Tuning a nanobody against a DUF4279 domain-containing protein

How does a binder cover exposed hydrophobic side chains while accommodating the charges beside them? This site on a DUF4279 domain-containing protein from Actinomycetes poses that problem: its strands mix phenylalanine and leucine with arginine and aspartate, and its loops carry prolines and acidic residues.

Target sequence: MRTAATFRLHGPPAEVTRRLGVRPSTATDSLWCLTSPPSDSELAVHLTRLLDVLEPHRAALWELAEAGHPADWFCLVASHATEHAVELDRRLLGRLLTLPGELLLDVCGDERD

Starting nanobody (VHH): QVQLQESGGGLVQAGGSLRLSCAASGSTFGIMAMGWYRQAPGKQRELVAVILLELEIYADSVKGRFTISRDNAKNTVYLQMDSLRPEDTAVYYCNAAQALGRIRRYWGQGTQVTVSS

Predicted starting complex, target first:
């Protein structure tokens, strides 16, 4: 099972970088992205890595979100299995709740039917 | 709505190469992951490759032989298939995940790849 997570902020990447103080791993004209690269680790490992980087910037993240720069957490879970287990414990969920953005899971695998 | 159109399939000899393309059109803003699945007759549809931004994930059966890539300006994903084997024979489907507050998933119609021995 391969997993990855990307934290996204909508807005001009140069402005987001300046206001947040964190460089993106990748960007488009209107999207600032910080990505934990794919691995065989559980999704929680990627989210923890992103939280470690982003939590020191909590106030700036909420200012950006409230100023019209929506955030989300795009998570990829990919495997050959038709069934997947994804575990996110209460401590991790509590950390996520302190930052803006919806948790979005894209689960990719072989089809059962 | 997003429409996906595959192209580049065909008949090829074992050891040969093909390049598949999938162009996304319509309301394409927010497309994050794009990828390829394949389905052989009488088998389940299986994941071949997924690309998310610059991140590439491959099925073990194709690793080292297939390369997924993406041209964001054209909203197009590619699958370069090298060292093709008869067991790669399948209908190949393009897939896209669009994230705009929620995830929506789109599929292409499929393109046939046939590898003769």
């Amino acid at each position: 099972m391969r997993t990855a997570a990307t934290f996204r902020l909508h807005g001009p990447p140069a402005e987001v970088t300046r206001r947040l103080g964190v460089r993106p791993s990748t960007a488009t004209d209107s999207l600032w992205c910080l990505t934990s690269p794919p691995s065989d680790s559980e999704l929680a490992v990627h989210l923890t890595r992103l939280l470690d980087v982003l939590e020191p910037h909590r106030a700036a993240l909420w200012e950006l979100a409230e100023a019209g720069h929506p955030a989300d957490w795009f998570c990829l879970v990919a495997s050959h299995a038709t069934e997947h287990a994804v575990e996110l414990d209460r401590r991790l969920l509590g950390r996520l709740l302190t930052l803006p953005g919806e948790l979005l899971l894209d689960v990719c695998g072989d089809e059962r039917d | 709505q997003v429409q996906l159109q595959e192209s580049g399939g065909g008949l090829v000899q074992a050891g040969g190469s093909l390049r598949l393309s999938c162009a996304a059109s319509g309301s394409t803003f927010g497309i994050m992951a794009m990828g390829w699945y394949r389905q052989a007759p009488g088998k389940q549809r299986e994941l071949v490759a997924v690309i998310l931004l610059e991140l590439e994930i491959y099925a073990d059966s194709v690793k080292g032989r297939f390369t997924i890539s993406r041209d964001n300006a054209k909203n197009t994903v590619y699958l370069q298939m090298d060292s093709l084997r008869p067991e790669d024979t399948a209908v190949y489907y393009c897939n896209a995940a669009q994230a705009l507050g929620r995830i929506r998933r789109y599929w292409g119609q499929g393109t046939q790849v046939t590898v003769s021995s």

All structures and effects on binding described here are computed, not measured. Residues are numbered sequentially along each chain, not by an antibody scheme. Each candidate carries one mutation in the parent, the best nanobody so far.

Q: What does threonine in place of Glu56 do in CDR2?

A: It is predicted to be tolerated, and the parent stays. Glutamate has no steady partner and threonine only grazes the target's Pro38, so little seems to depend on this side chain.

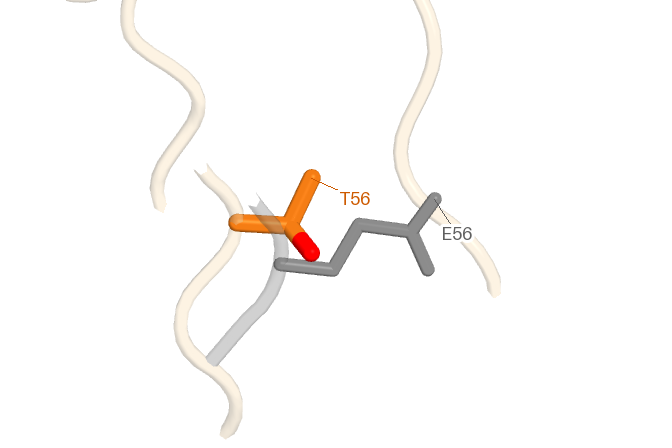
Threonine in place of Glu56, with the old side chain gray and the new one orange; target residues, blue in close-ups, are too distant to appear here. Each close-up shows one of several predicted models, with close polar atoms joined by dashes; the text goes by what most predictions agree on, which may be fewer bonds.

Q: How does threonine in place of Leu53 fare in CDR2?

A: Predicted affinity is about the same, so leucine stays. Leucine rests against the target's Thr26 and Cys33, whereas the smaller threonine just reaches Thr26. The binder's Ala33 also leaves the target's Phe74. These contacts appear dispensable.

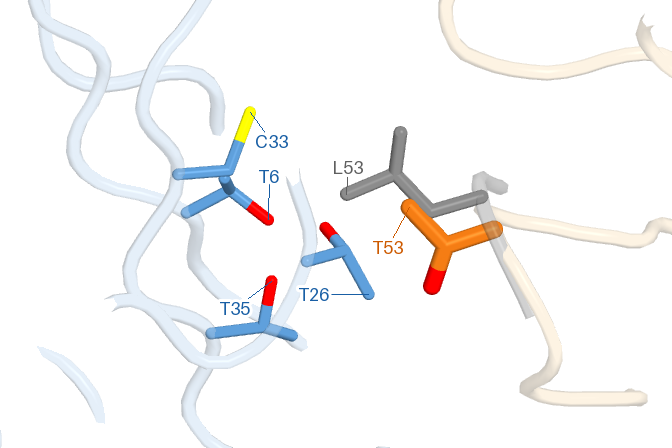
Threonine in place of Leu53, with target residues Thr6, Thr26, Cys33 and Thr35.

Q: What about glutamate in place of Ile103, in CDR3?

A: This is predicted to impair binding severely and is dropped. Isoleucine nestles against the target's Phe74, Leu104, Leu105 and Asp106. The mutant cannot be placed reliably, but a carboxylate would plausibly suit neither the hydrophobic neighbours nor the like charge of Asp106.

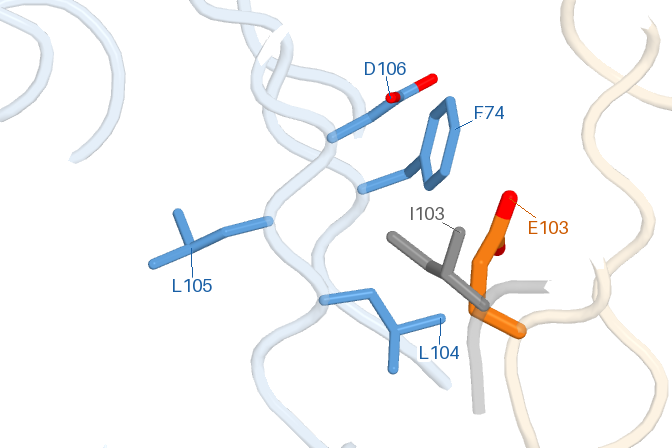
Glutamate in place of Ile103, with target residues Phe74, Leu104, Leu105 and Asp106.

Q: What follows from aspartate in place of Ile57, in CDR2?

A: Predicted affinity rises, and this candidate becomes the parent. Isoleucine touches the target's Arg2, Pro38, Leu76 and Ala78. Aspartate keeps the first two and forms a salt bridge with Arg2, which may outweigh the lost hydrophobic contact. Elsewhere, the binder's Met32 and Leu47 gain contact with the target's Thr6 and His80 respectively, while its Ala33 leaves the target's Phe74.

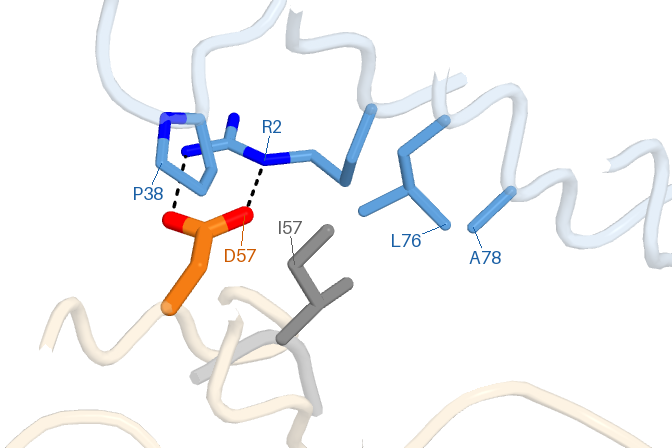
Aspartate in place of Ile57, with target residues Arg2, Pro38, Leu76 and Ala78.

Q: How does CDR3 respond to threonine in place of Ala97?

A: The mutation is predicted to be very damaging, so alanine stays. Alanine lightly brushes the target's Phe74 and Asp106. A branched side chain may be too bulky here, though the mutant complex is too uncertain to show it.

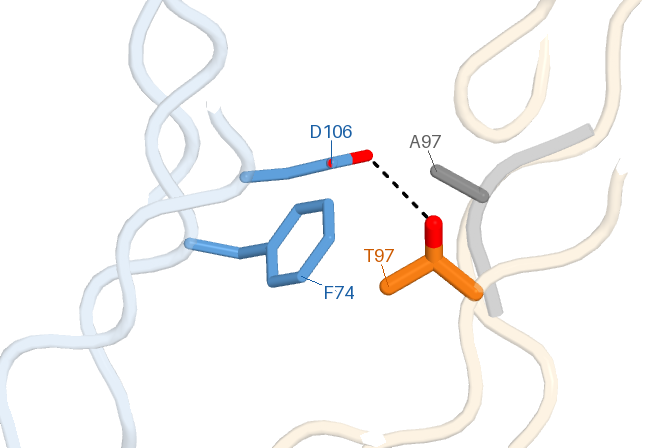
Threonine in place of Ala97, with target residues Phe74 and Asp106.

Q: What does phenylalanine in place of Leu53 do in CDR2?

A: Predicted affinity falls sharply, and the parent stands. The ring keeps the target's Thr26 but trades Cys33 for Thr6. The binder's Met32 loses that same Thr6, and its Leu55 loses the target's Thr35 and Pro37. New contacts from the binder's Phe29 and Leu47 do not compensate. Since threonine is tolerated here, the likely trouble is bulk that displaces neighbours.

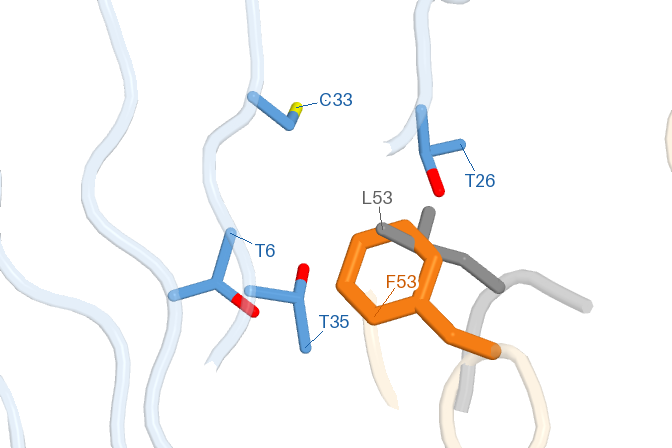
Phenylalanine in place of Leu53, with target residues Thr6, Thr26, Cys33 and Thr35.

Q: And glutamate in place of Met32, in CDR1?

A: It is predicted to impair binding greatly and is discarded. Methionine lies against the target's Thr6, Arg8 and Phe74, while the mutant has no dependable modelled arrangement. Although Arg8 offers a positive charge, the spot probably needs a nonpolar chain to cover Phe74.

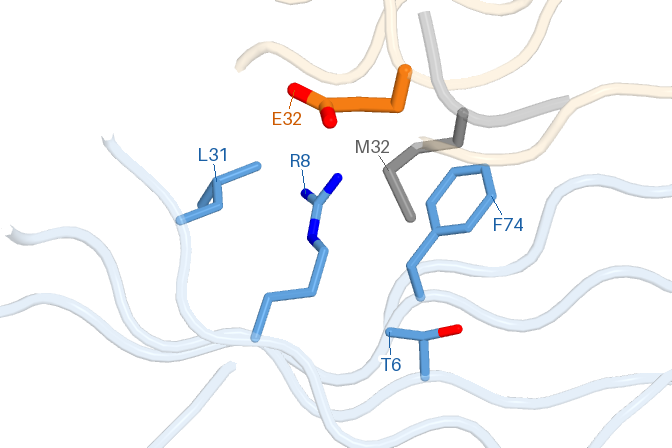
Glutamate in place of Met32, with target residues Thr6, Arg8, Leu31 and Phe74.

Q: What comes of phenylalanine in place of Leu55, in CDR2?

A: It is predicted to improve binding and joins Asp57 in the parent. Leucine meets the target's Thr35, Pro37 and Pro38; phenylalanine meets Ser25, Thr35 and Pro37. Aromatic rings often sit well against proline, so the gain may reflect a better fit to this surface.

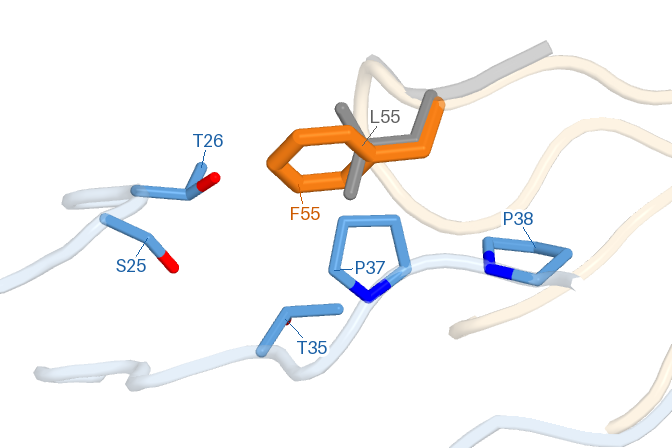
Phenylalanine in place of Leu55, with target residues Ser25, Thr26, Thr35, Pro37 and Pro38.

Q: With Phe55 in the parent, what does threonine in place of Ala97 do?

A: Predicted affinity again falls steeply, and alanine is retained. Where alanine skims the target's Phe74 and Asp106, threonine presses against both and hydrogen bonds to Asp106. Despite some gains elsewhere, the binder's Tyr37 loses the target's Cys108, and its Leu52 and Asp57 lose the target's Pro38. Extra bulk in CDR3 may shift the nanobody at a cost that the hydrogen bond cannot repay.

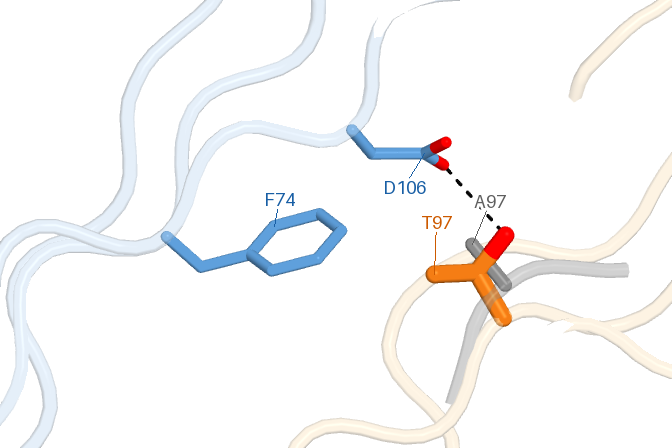
Threonine in place of Ala97, with target residues Phe74 and Asp106.

Q: How does threonine in place of Glu56 fare in this parent?

A: Predicted binding is essentially unchanged, and glutamate stays. Neither side chain holds a steady contact with the target from this CDR2 position.

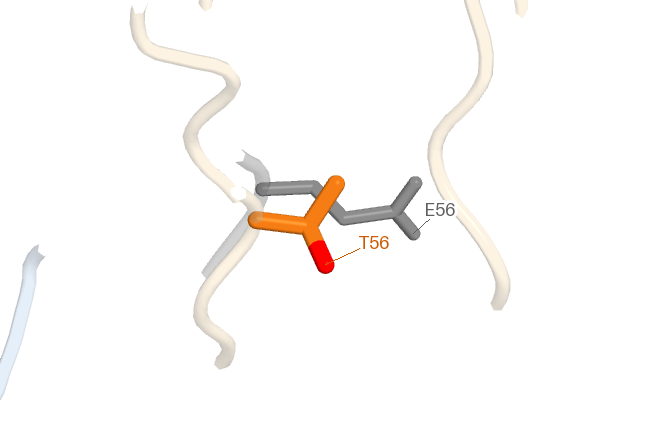
Threonine in place of Glu56, with no target residue near enough to draw.

Q: What is the effect of tryptophan in place of Tyr58, in CDR2?

A: It is predicted to be advantageous and is carried forward. Tyrosine only grazes the target's Arg2, whereas tryptophan lies against Pro38, plausibly giving that proline a broad nonpolar face. The binder's Phe29 and Gln44 also gain the target's Leu31 and Arg112 respectively, and its Arg45 makes a backbone hydrogen bond with the target's Glu111. Some contacts lapse, including that of the binder's Asp57 with Pro38, so the effect may not be purely local.

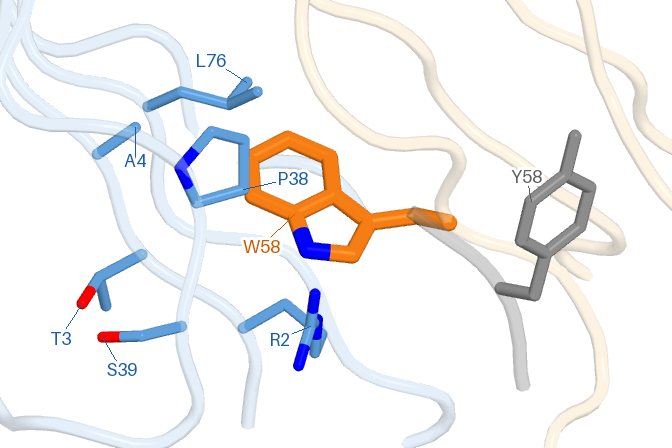
Tryptophan in place of Tyr58, with target residues including Arg2, Pro38 and Leu76.

Q: What happens with tyrosine in place of Ala99, in CDR3?

A: Predicted affinity falls a long way, so alanine stays. Alanine touches the target's Phe74 and hydrogen bonds through its backbone to Arg8. Tyrosine reaches the target's Arg8, Asp72 and Leu104 but loses both original interactions, and the binder's Phe29 and Met32 also lose contacts. The ring probably keeps the loop from settling closely.

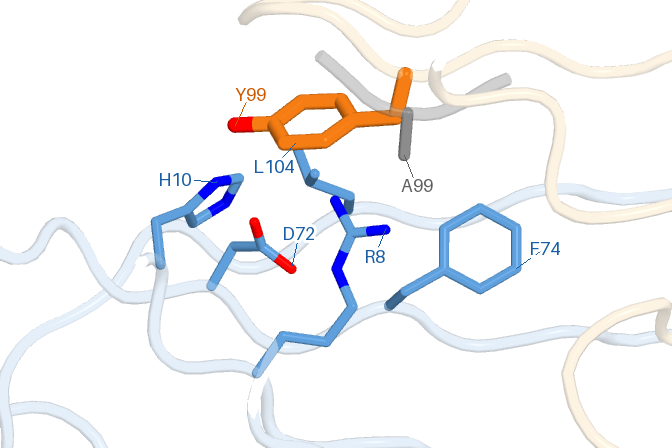
Tyrosine in place of Ala99, with target residues Arg8, His10, Asp72, Phe74 and Leu104.

Q: How about tyrosine in place of Gly30, in CDR1?

A: This is predicted to impair binding and is not kept. Glycine scarcely reaches the target's Arg8. Tyrosine contacts the target's His10 and Leu31, but the binder's Phe29 loses Leu31, suggesting that the rings compete for one surface.

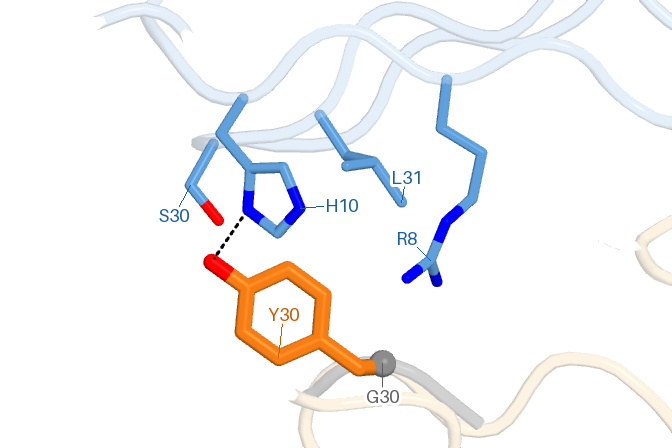
Tyrosine in place of Gly30, with target residues Arg8, His10, Ser30 and Leu31.

Q: What does alanine in place of Gly101 do in CDR3?

A: It is predicted to be damaging, and glycine remains. Both residues only brush the target's Leu104, so local contacts do not explain the result. The binder's Leu53 and Asp57 regain contacts, while its Glu46 and Leu47 lose some along the target's Cys108 to Asp110. The loop may need glycine's backbone freedom.

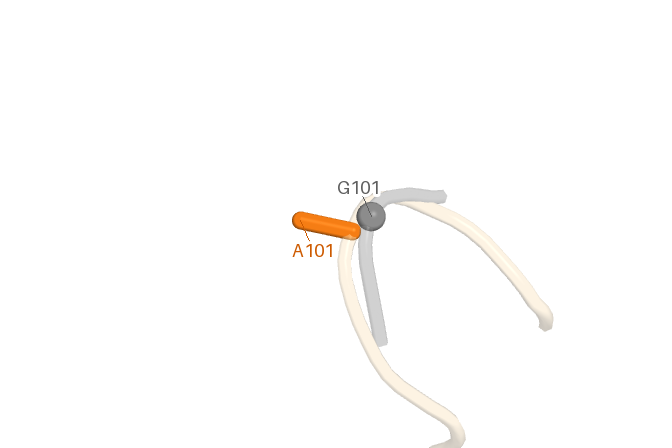
Alanine in place of Gly101, with no target residue near enough to draw.

Q: And tyrosine in place of Phe29, in CDR1?

A: Predicted affinity holds about level, leaving the parent unchanged. Both rings contact the target's His10, Ser30 and Leu31. Tyrosine adds hydrogen bonds to His10 and the Ser30 backbone, but these may merely replace bonds to water, and contacts elsewhere are both gained and lost.

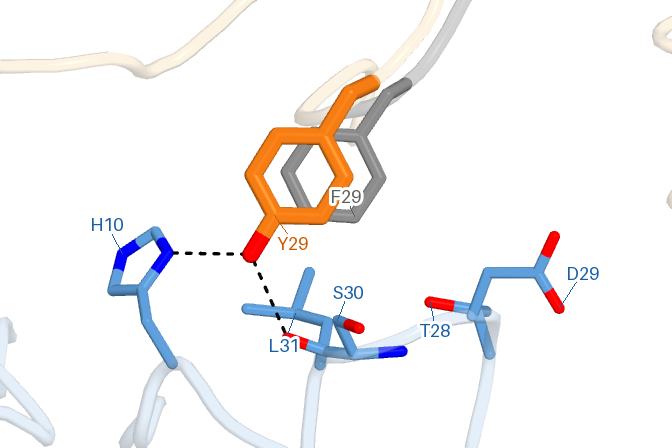
Tyrosine in place of Phe29, with target residues including His10, Ser30 and Leu31.

Q: What results from leucine in place of Phe55, restoring the original CDR2 residue?

A: It is predicted to impair binding strongly, so phenylalanine stays. In this parent the ring covers the target's Thr35, Pro37 and Pro38. Leucine loses Pro37, and a new hydrogen bond from the binder's Tyr37 to the target's Gly109 backbone does not compensate. The swap in either direction suggests that an aromatic ring fits better.

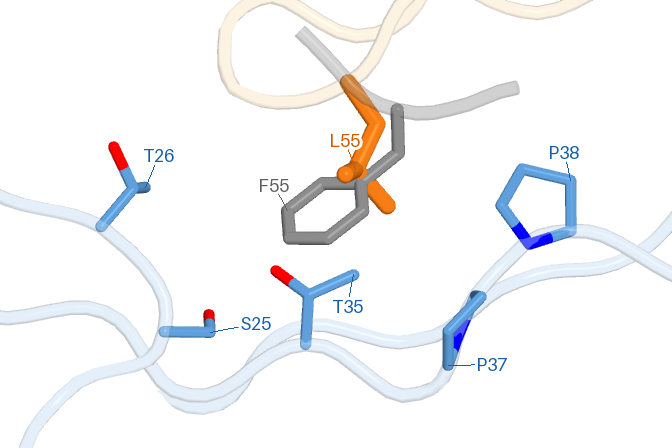
Leucine in place of Phe55, with target residues Ser25, Thr26, Thr35, Pro37 and Pro38.

The best design overall combines phenylalanine in place of Leu55, aspartate in place of Ile57 and tryptophan in place of Tyr58. Its predicted binding is far better than that of the starting nanobody, and its interface is modelled with confidence.

Final sequence: QVQLQESGGGLVQAGGSLRLSCAASGSTFGIMAMGWYRQAPGKQRELVAVILLEFEDWADSVKGRFTISRDNAKNTVYLQMDSLRPEDTAVYYCNAAQALGRIRRYWGQGTQVTVSS

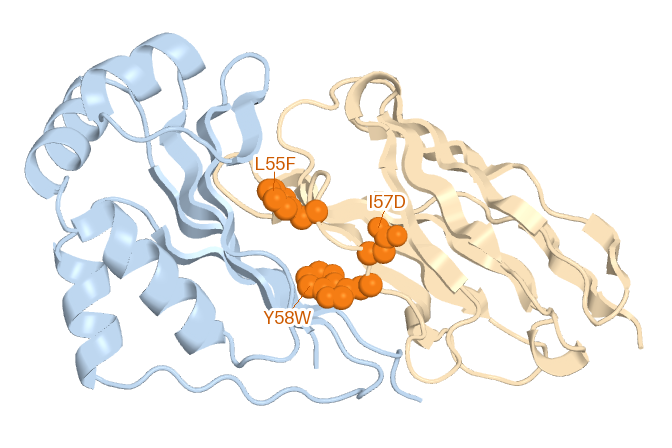
The final complex, with the target pale blue, the binder pale orange and the side chains that differ from the start as orange spheres.

Against this target, the predictions favor aromatic side chains at binder positions 55 and 58, beside the target's Pro37 and Pro38. They also favor aspartate at 57, although its salt bridge to the target's Arg2, seen when it is introduced, is not among the final model's main contacts. The target's Phe74 is covered by the binder's nonpolar Met32, Leu52, Ala99 and Ile103, and either phenylalanine or tyrosine serves at binder position 29. The binder's Arg45 and Arg105 pair with the target's Glu111 and Asp106, though no candidate tests them.

The predictions favor keeping the binder's Gly30, Ala97, Ala99 and Gly101 small, and they tolerate threonine at 53 and 56. They argue against glutamate at 32 or 103, a bulky ring at 53, and new contacts that come at the expense of a neighbour's fit.